User: The target is succinate dehydrogenase from Gemmobacter aquarius, possibly just one domain. How does the starting nanobody sit on it?

Target: MRLILALTVLPFLAACSPEDVADKVGRRTAETVVQPVVGSGAATQCVVQNADAAEVQTLVRDVGTVAGSSTEALIRTIAARAPTQDCFRAAGIAAPVF

Nanobody: EVQLVESGGGVVQPGGSLRLSCAASGSISDFLAMAWYRQAPGKQRELVALIIAGDITQSADSVKGRFTISRVNAKDTVYLQMNSLRPEDTALYYCYMLTDEDGTLFEYWGQGTLVTVSS

Computed backbone of the complex, before any changes:
Amino acid sequence: MRLILALTVLPFLAACSPEDVADKVGRRTAETVVQPVVGSGAATQCVVQNADAAEVQTLVRDVGTVAGSSTEALIRTIAARAPTQDCFRAAGIAAPVF
Amino acid sequence: EVQLVESGGGVVQPGGSLRLSCAASGSISDFLAMAWYRQAPGKQRELVALIIAGDITQSADSVKGRFTISRVNAKDTVYLQMNSLRPEDTALYYCYMLTDEDGTLFEYWGQGTLVTVSS
């Protein structure tokens, strides 16, 4: 008699969903917008990983071009967050000035 | 090496429609983003529409409701359906692609296809 208690494994399979892939792709795309503004790959990673999904979608709007003033303001907002500041410290970098 | 080939540009009357195509030629399995940009004489290049992997799309406010970006599954081809065309849509339309190839980002630009909306 096989037990139905194997349901606890199914939640881990959902973590590899198409939404997770789209989120990673969006964040990788956003790096191209953020890096020219903040000046380093480490700072870019910190900013992008601490952006929420709606913010990532706003950032990717500037792909292939120079970030506008509203996009720079969004990057400043994300960079000022405590988790982003913690990320800069953990990476051994100064908070970017821009 | 990737080359982007645009097609579908031409002359159309105001209120008309065109569909632009952009195909990637070369050995490319995936992309991060593809987009259409346009540049009118004397103006800066501007984003028209963007699609990222996972089929998330955005459009510039000036074309929202009139232009639709789409992609053919299993191919690196994107389309721009342009409806209700206006004279101010006259521009050279460029295809853009961003890839991540083994951790390195590459940007590719097409040569452009001309769209003329004349009364």

Model: All structures and binding changes here are computed, not measured. Numbering is sequential along each chain, not by antibody convention.

The binder's CDR1 and CDR3 meet a target helix bearing Val25, Arg28, Thr29 and Thr32, with binder Asp100 forming a salt bridge to Arg28. CDR2 reaches target Ala22, Val25, Gln57, Val60 and Arg61. Binder Tyr37, Tyr96 and Trp109 cover the target's Val63–Thr65 loop.

User: What does Leu98Phe do in the binder's CDR3?

Model: It is predicted to impair binding severely. Leucine rests against target Thr29 and Thr32, whereas the mutant cannot be placed reliably. The rigid ring may be too bulky there.

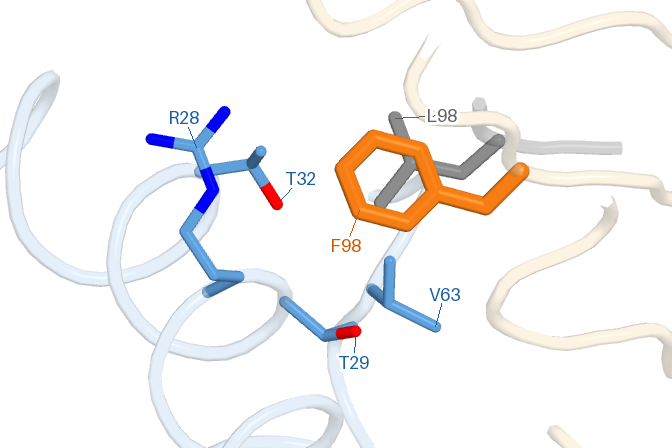
Leu98Phe near target Arg28, Thr29, Thr32 and Val63, with the old side chain gray, the new one orange and target residues blue. Each close-up shows one of several predicted models, with close polar atoms joined by dashes; a bond that most other predictions lack is treated as absent in the text.

User: And Ala53Gly, in CDR2?

Model: Predicted affinity is higher, making this the running best. Alanine leans on target Val25, which glycine only grazes. Reduced contact doesn't explain the gain, though extra backbone freedom might.

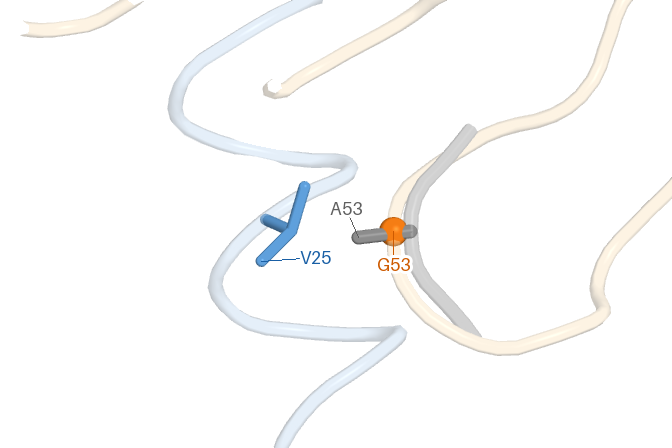
Ala53Gly beside target Val25.

User: What about Leu32Ile, in CDR1?

Model: It comes out far behind in the prediction. Leucine lies against target Val25 and Arg28; isoleucine leaves no dependable binding arrangement. Branching nearer the backbone may fit poorly against this helix.

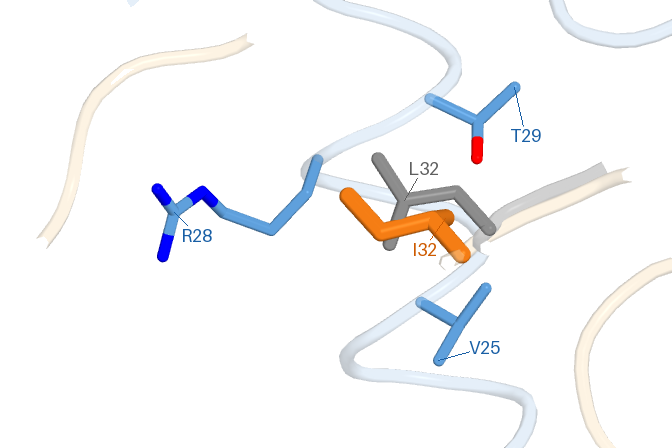
Leu32Ile near target Val25, Arg28 and Thr29.

User: How does Tyr96Arg fare?

Model: It underperforms badly in silico. Tyrosine covers target Val63 and Gly64, and with arginine the placement becomes uncertain. A flexible, charged chain probably suits this uncharged patch less than a flat ring.

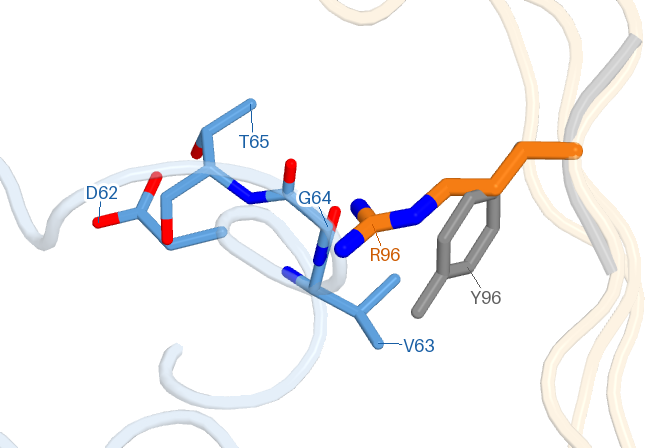
Tyr96Arg laid onto the earlier pose, near target Asp62, Val63, Gly64 and Thr65.

User: And Leu32Met + Gln58Thr + Tyr96Val?

Model: This mutant is far inferior by the score and has no trustworthy pose. It disturbs the Leu32 and Tyr96 contacts along with binder Gln58, which hydrogen-bonds to target Gln57 and Arg61 in the running best. No single substitution can be blamed.

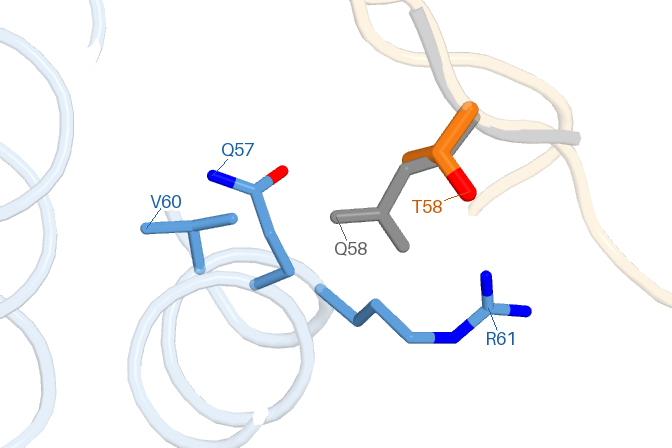
Gln58Thr laid onto the earlier pose, near target Gln57, Val60 and Arg61.

User: What happens with Tyr96Phe?

Model: Predicted affinity is essentially unchanged, and Tyr96 stays. Phenylalanine covers target Val63 and Gly64 just as tyrosine does, suggesting that the ring matters more than the hydroxyl.

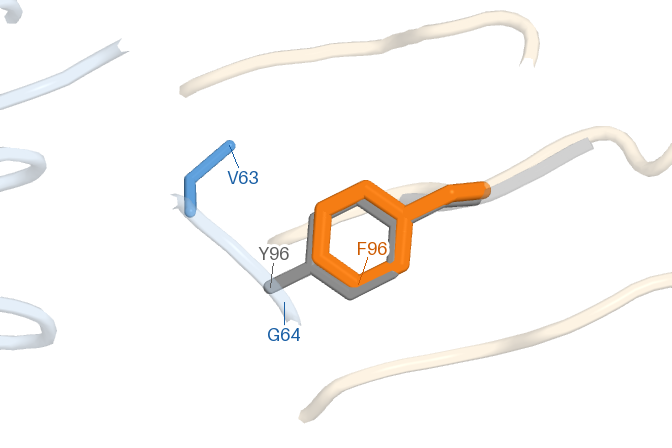
Tyr96Phe beside target Val63 and Gly64.

User: What about Leu32Trp + Gly103Trp + Leu105His?

Model: Together they are predicted to impair binding greatly. All three original residues meet target Arg28, Gly103 through a backbone hydrogen bond, and the mutant finds no convincing fit. Crowding is plausible, but the effects cannot be separated.

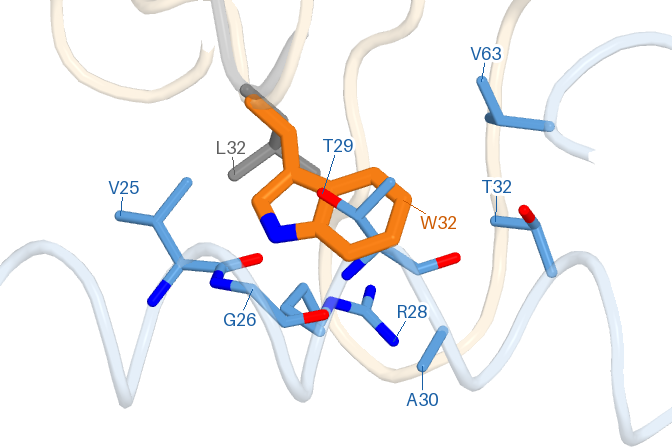
Leu32Trp laid onto the earlier pose, near target residues including Val25, Arg28 and Thr29.

User: And Gln58Ser?

Model: It comes out behind in the prediction. Serine loses glutamine's hydrogen bonds to target Gln57 and Arg61 and only brushes the arginine. It is polar but apparently too short.

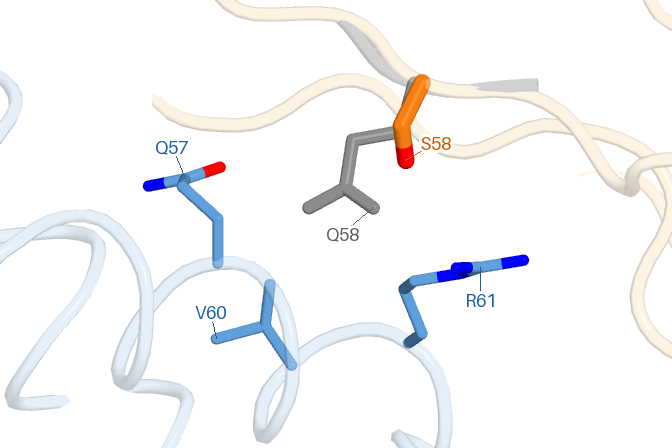
Gln58Ser near target Gln57, Val60 and Arg61.

User: How about Gln58Met?

Model: Predicted affinity is lower. Methionine reaches target Gln57 and Val60, but its nonpolar contacts replace the hydrogen bonds. Length alone seems insufficient.

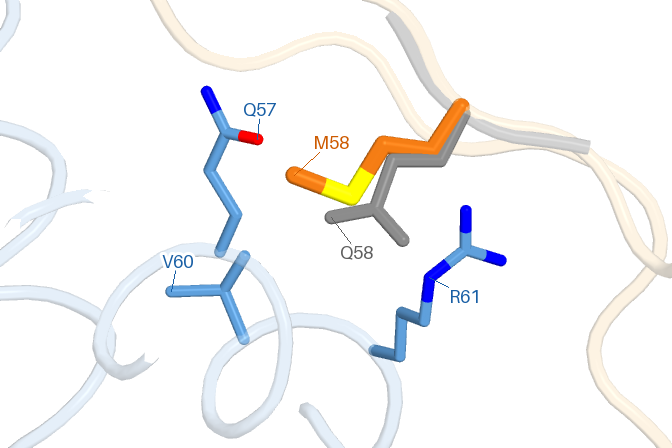
Gln58Met near target Gln57, Val60 and Arg61, with the old binder laid onto the new pose.

User: What does Leu105Phe do in CDR3?

Model: It is predicted to improve binding and joins Gly53 in the running best. Phenylalanine keeps leucine's contacts with target Arg28 and Thr32 and adds Glu31. The broader ring likely covers more of the helix surface.

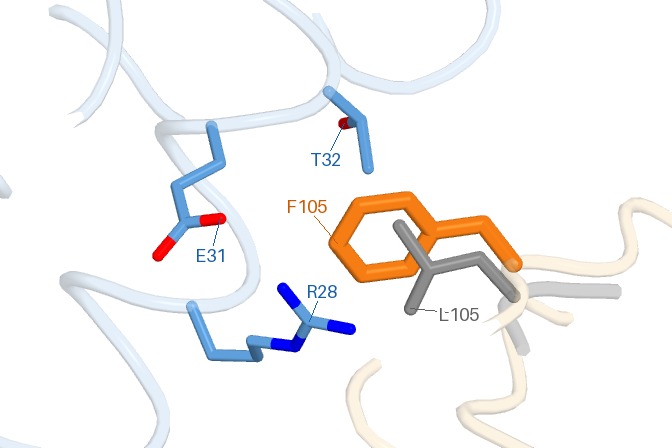
Leu105Phe beside target Arg28, Glu31 and Thr32.

User: And Gln58Glu?

Model: It is inferior by the score. Glutamate forms a salt bridge with target Arg61 but loses the hydrogen bonds to Gln57. Unlike glutamine, it cannot donate to a backbone carbonyl, which may outweigh the charge pairing.

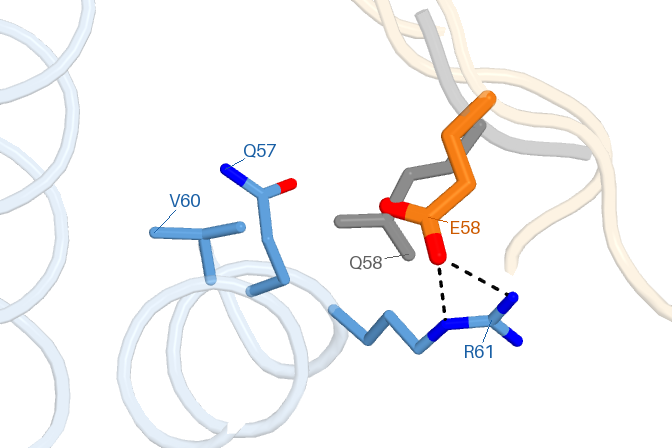
Gln58Glu near target Gln57, Val60 and Arg61.

User: What about Ile56Tyr + Gln58Glu + Gly103Asp?

Model: This mutant outperforms the running best in silico, and all three substitutions carry forward. Where isoleucine meets target Ala22, Tyr56 lies against Cys16, Asp20 and Val21 and hydrogen-bonds to Gln57. Glu58 pairs with target Arg61, while Asp103 keeps the backbone bond to Arg28 and adds a salt bridge. Binder Ile52 also gains contact with target Val21.

Since Gln58Glu alone falls behind, the gain presumably comes from the other substitutions or the combination. Tyr56 may make up for the bonds to Gln57 that glutamate loses.

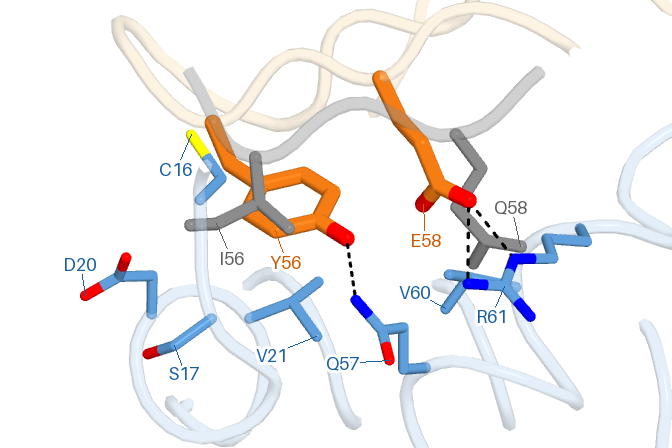
Ile56Tyr and Gln58Glu near target Cys16, Ser17, Asp20, Val21, Gln57, Val60 and Arg61.

User: How does Leu98Tyr fare?

Model: Predicted affinity is much lower. Leucine's fit against target Thr29 and Thr32 gives way to an uncertain pose, as with phenylalanine. This spot seems to lack room for a ring.

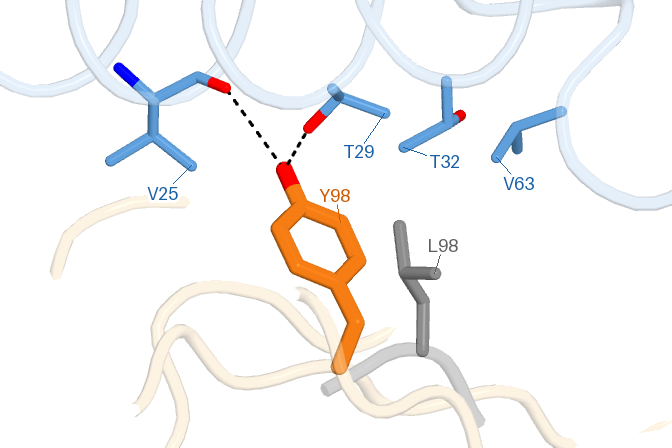
Leu98Tyr near target Val25, Thr29, Thr32 and Val63.

User: And Tyr56Val + Glu58Met + Glu107Gln?

Model: The combination underperforms in silico. Val56 makes no lasting target contact, and Met58 trades the salt bridge for nonpolar contact with target Gln57, Val60 and Arg61. Gln107, like glutamate, only skims target Gly64.

Binder Leu50 gains target Val63, but Ile52 loses Val21 and Asp103 loses its backbone bond to Arg28. The losses probably add up, though none is isolated.

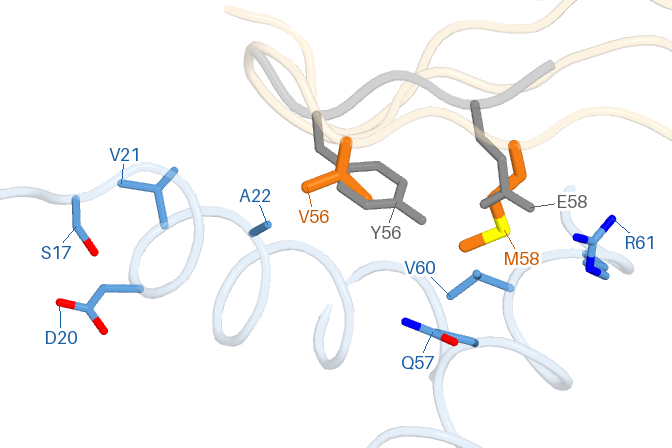
Tyr56Val and Glu58Met near target residues including Asp20, Val21, Gln57 and Arg61.

User: What does Tyr56Phe do?

Model: It comes out well behind in the prediction, a large drop. Phenylalanine loses the bond to target Gln57 and the contacts with Cys16, Asp20 and Val21, merely grazing Ala22. Binder Ile52 loses target Val21, although Leu32 gains Val25. The hydroxyl appears to anchor the ring.

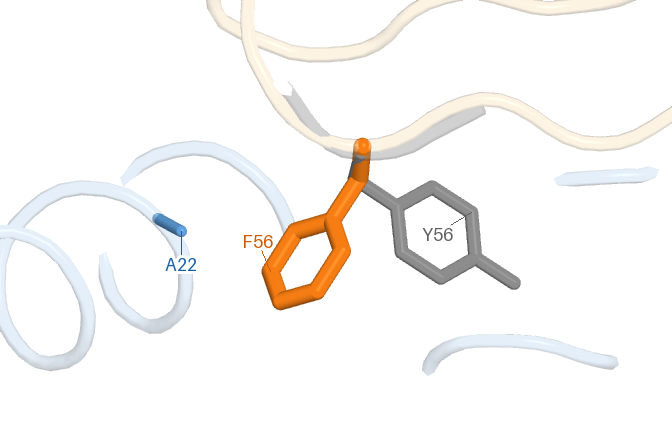
Tyr56Phe near target Ala22, with the old binder laid onto the new pose.

User: What about Ala33Ile + Asp55Leu + Tyr96Ala?

Model: It is far inferior by the score and cannot be positioned reliably. Binder Ala33 and Asp55 only skim target Thr29 and Cys16, respectively, while Tyr96 covers Val63 and Gly64 and now hydrogen-bonds to the Gly64 backbone. Losing that ring is a plausible cause, but the other substitutions may contribute.

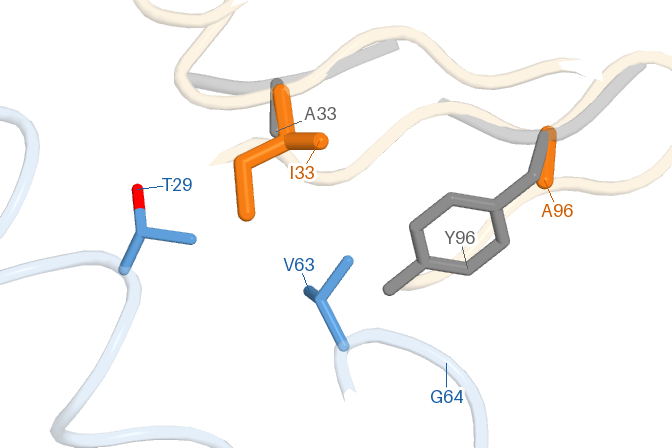
Tyr96Ala and Ala33Ile laid onto the earlier pose, near target Thr29, Val63 and Gly64.

User: And Glu107Asp?

Model: It is predicted to impair binding sharply, leaving no credible pose. Glutamate has only marginal contact with target Gly64, so the contacts don't explain this result.

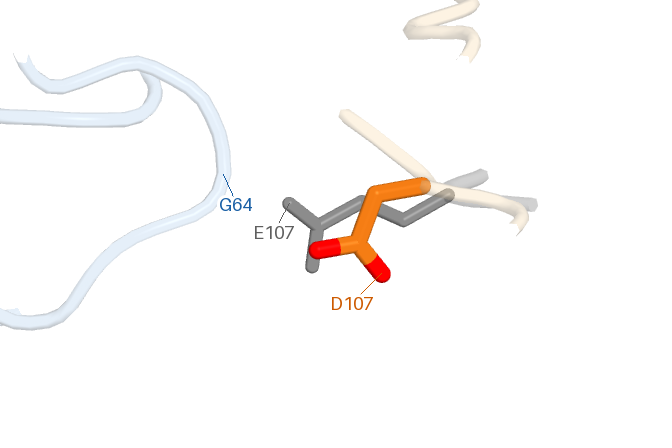
Glu107Asp laid onto the earlier pose, near target Gly64.

User: Which design is best overall?

Model: The one carrying Ala53Gly + Ile56Tyr + Gln58Glu + Gly103Asp + Leu105Phe. Its predicted affinity is far higher than the starting design's, and its interface is modelled with confidence.

Final sequence: EVQLVESGGGVVQPGGSLRLSCAASGSISDFLAMAWYRQAPGKQRELVALIIGGDYTESADSVKGRFTISRVNAKDTVYLQMNSLRPEDTALYYCYMLTDEDDTFFEYWGQGTLVTVSS

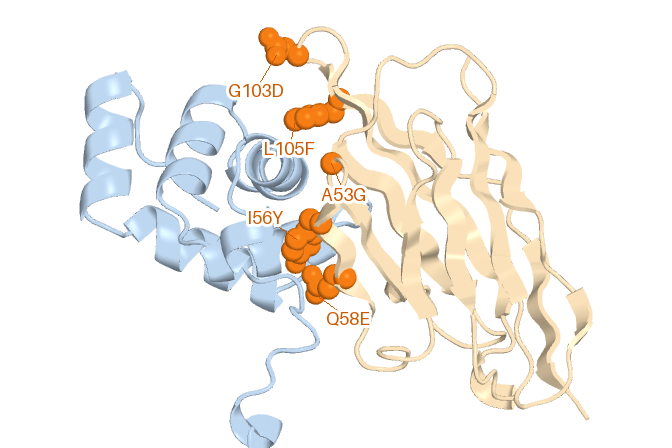
The final complex, with the target pale blue, the binder pale orange and side chains that differ from the start as orange spheres.

User: What does this target want from a binder?

Model: Along the target's Arg28 helix, the predictions favor leucine at binder positions 32 and 98, phenylalanine at 105 and glycine at 53. The best design also pairs Asp100 and Asp103 with Arg28, though neither is tested alone.

Around target Val21, Gln57 and Arg61, they favor tyrosine at binder position 56, hydroxyl included, and a long polar residue at 58. Glutamine does best there among single changes, and glutamate comes out ahead only alongside Tyr56 and Asp103. The target's Val63–Thr65 loop suits an aromatic ring at binder position 96, flanked by framework Tyr37 and Trp109, which are never varied.

In the binder, the predictions argue against rings at 98, isoleucine at 32, arginine at 96, phenylalanine at 56, serine or methionine at 58, and aspartate at 107.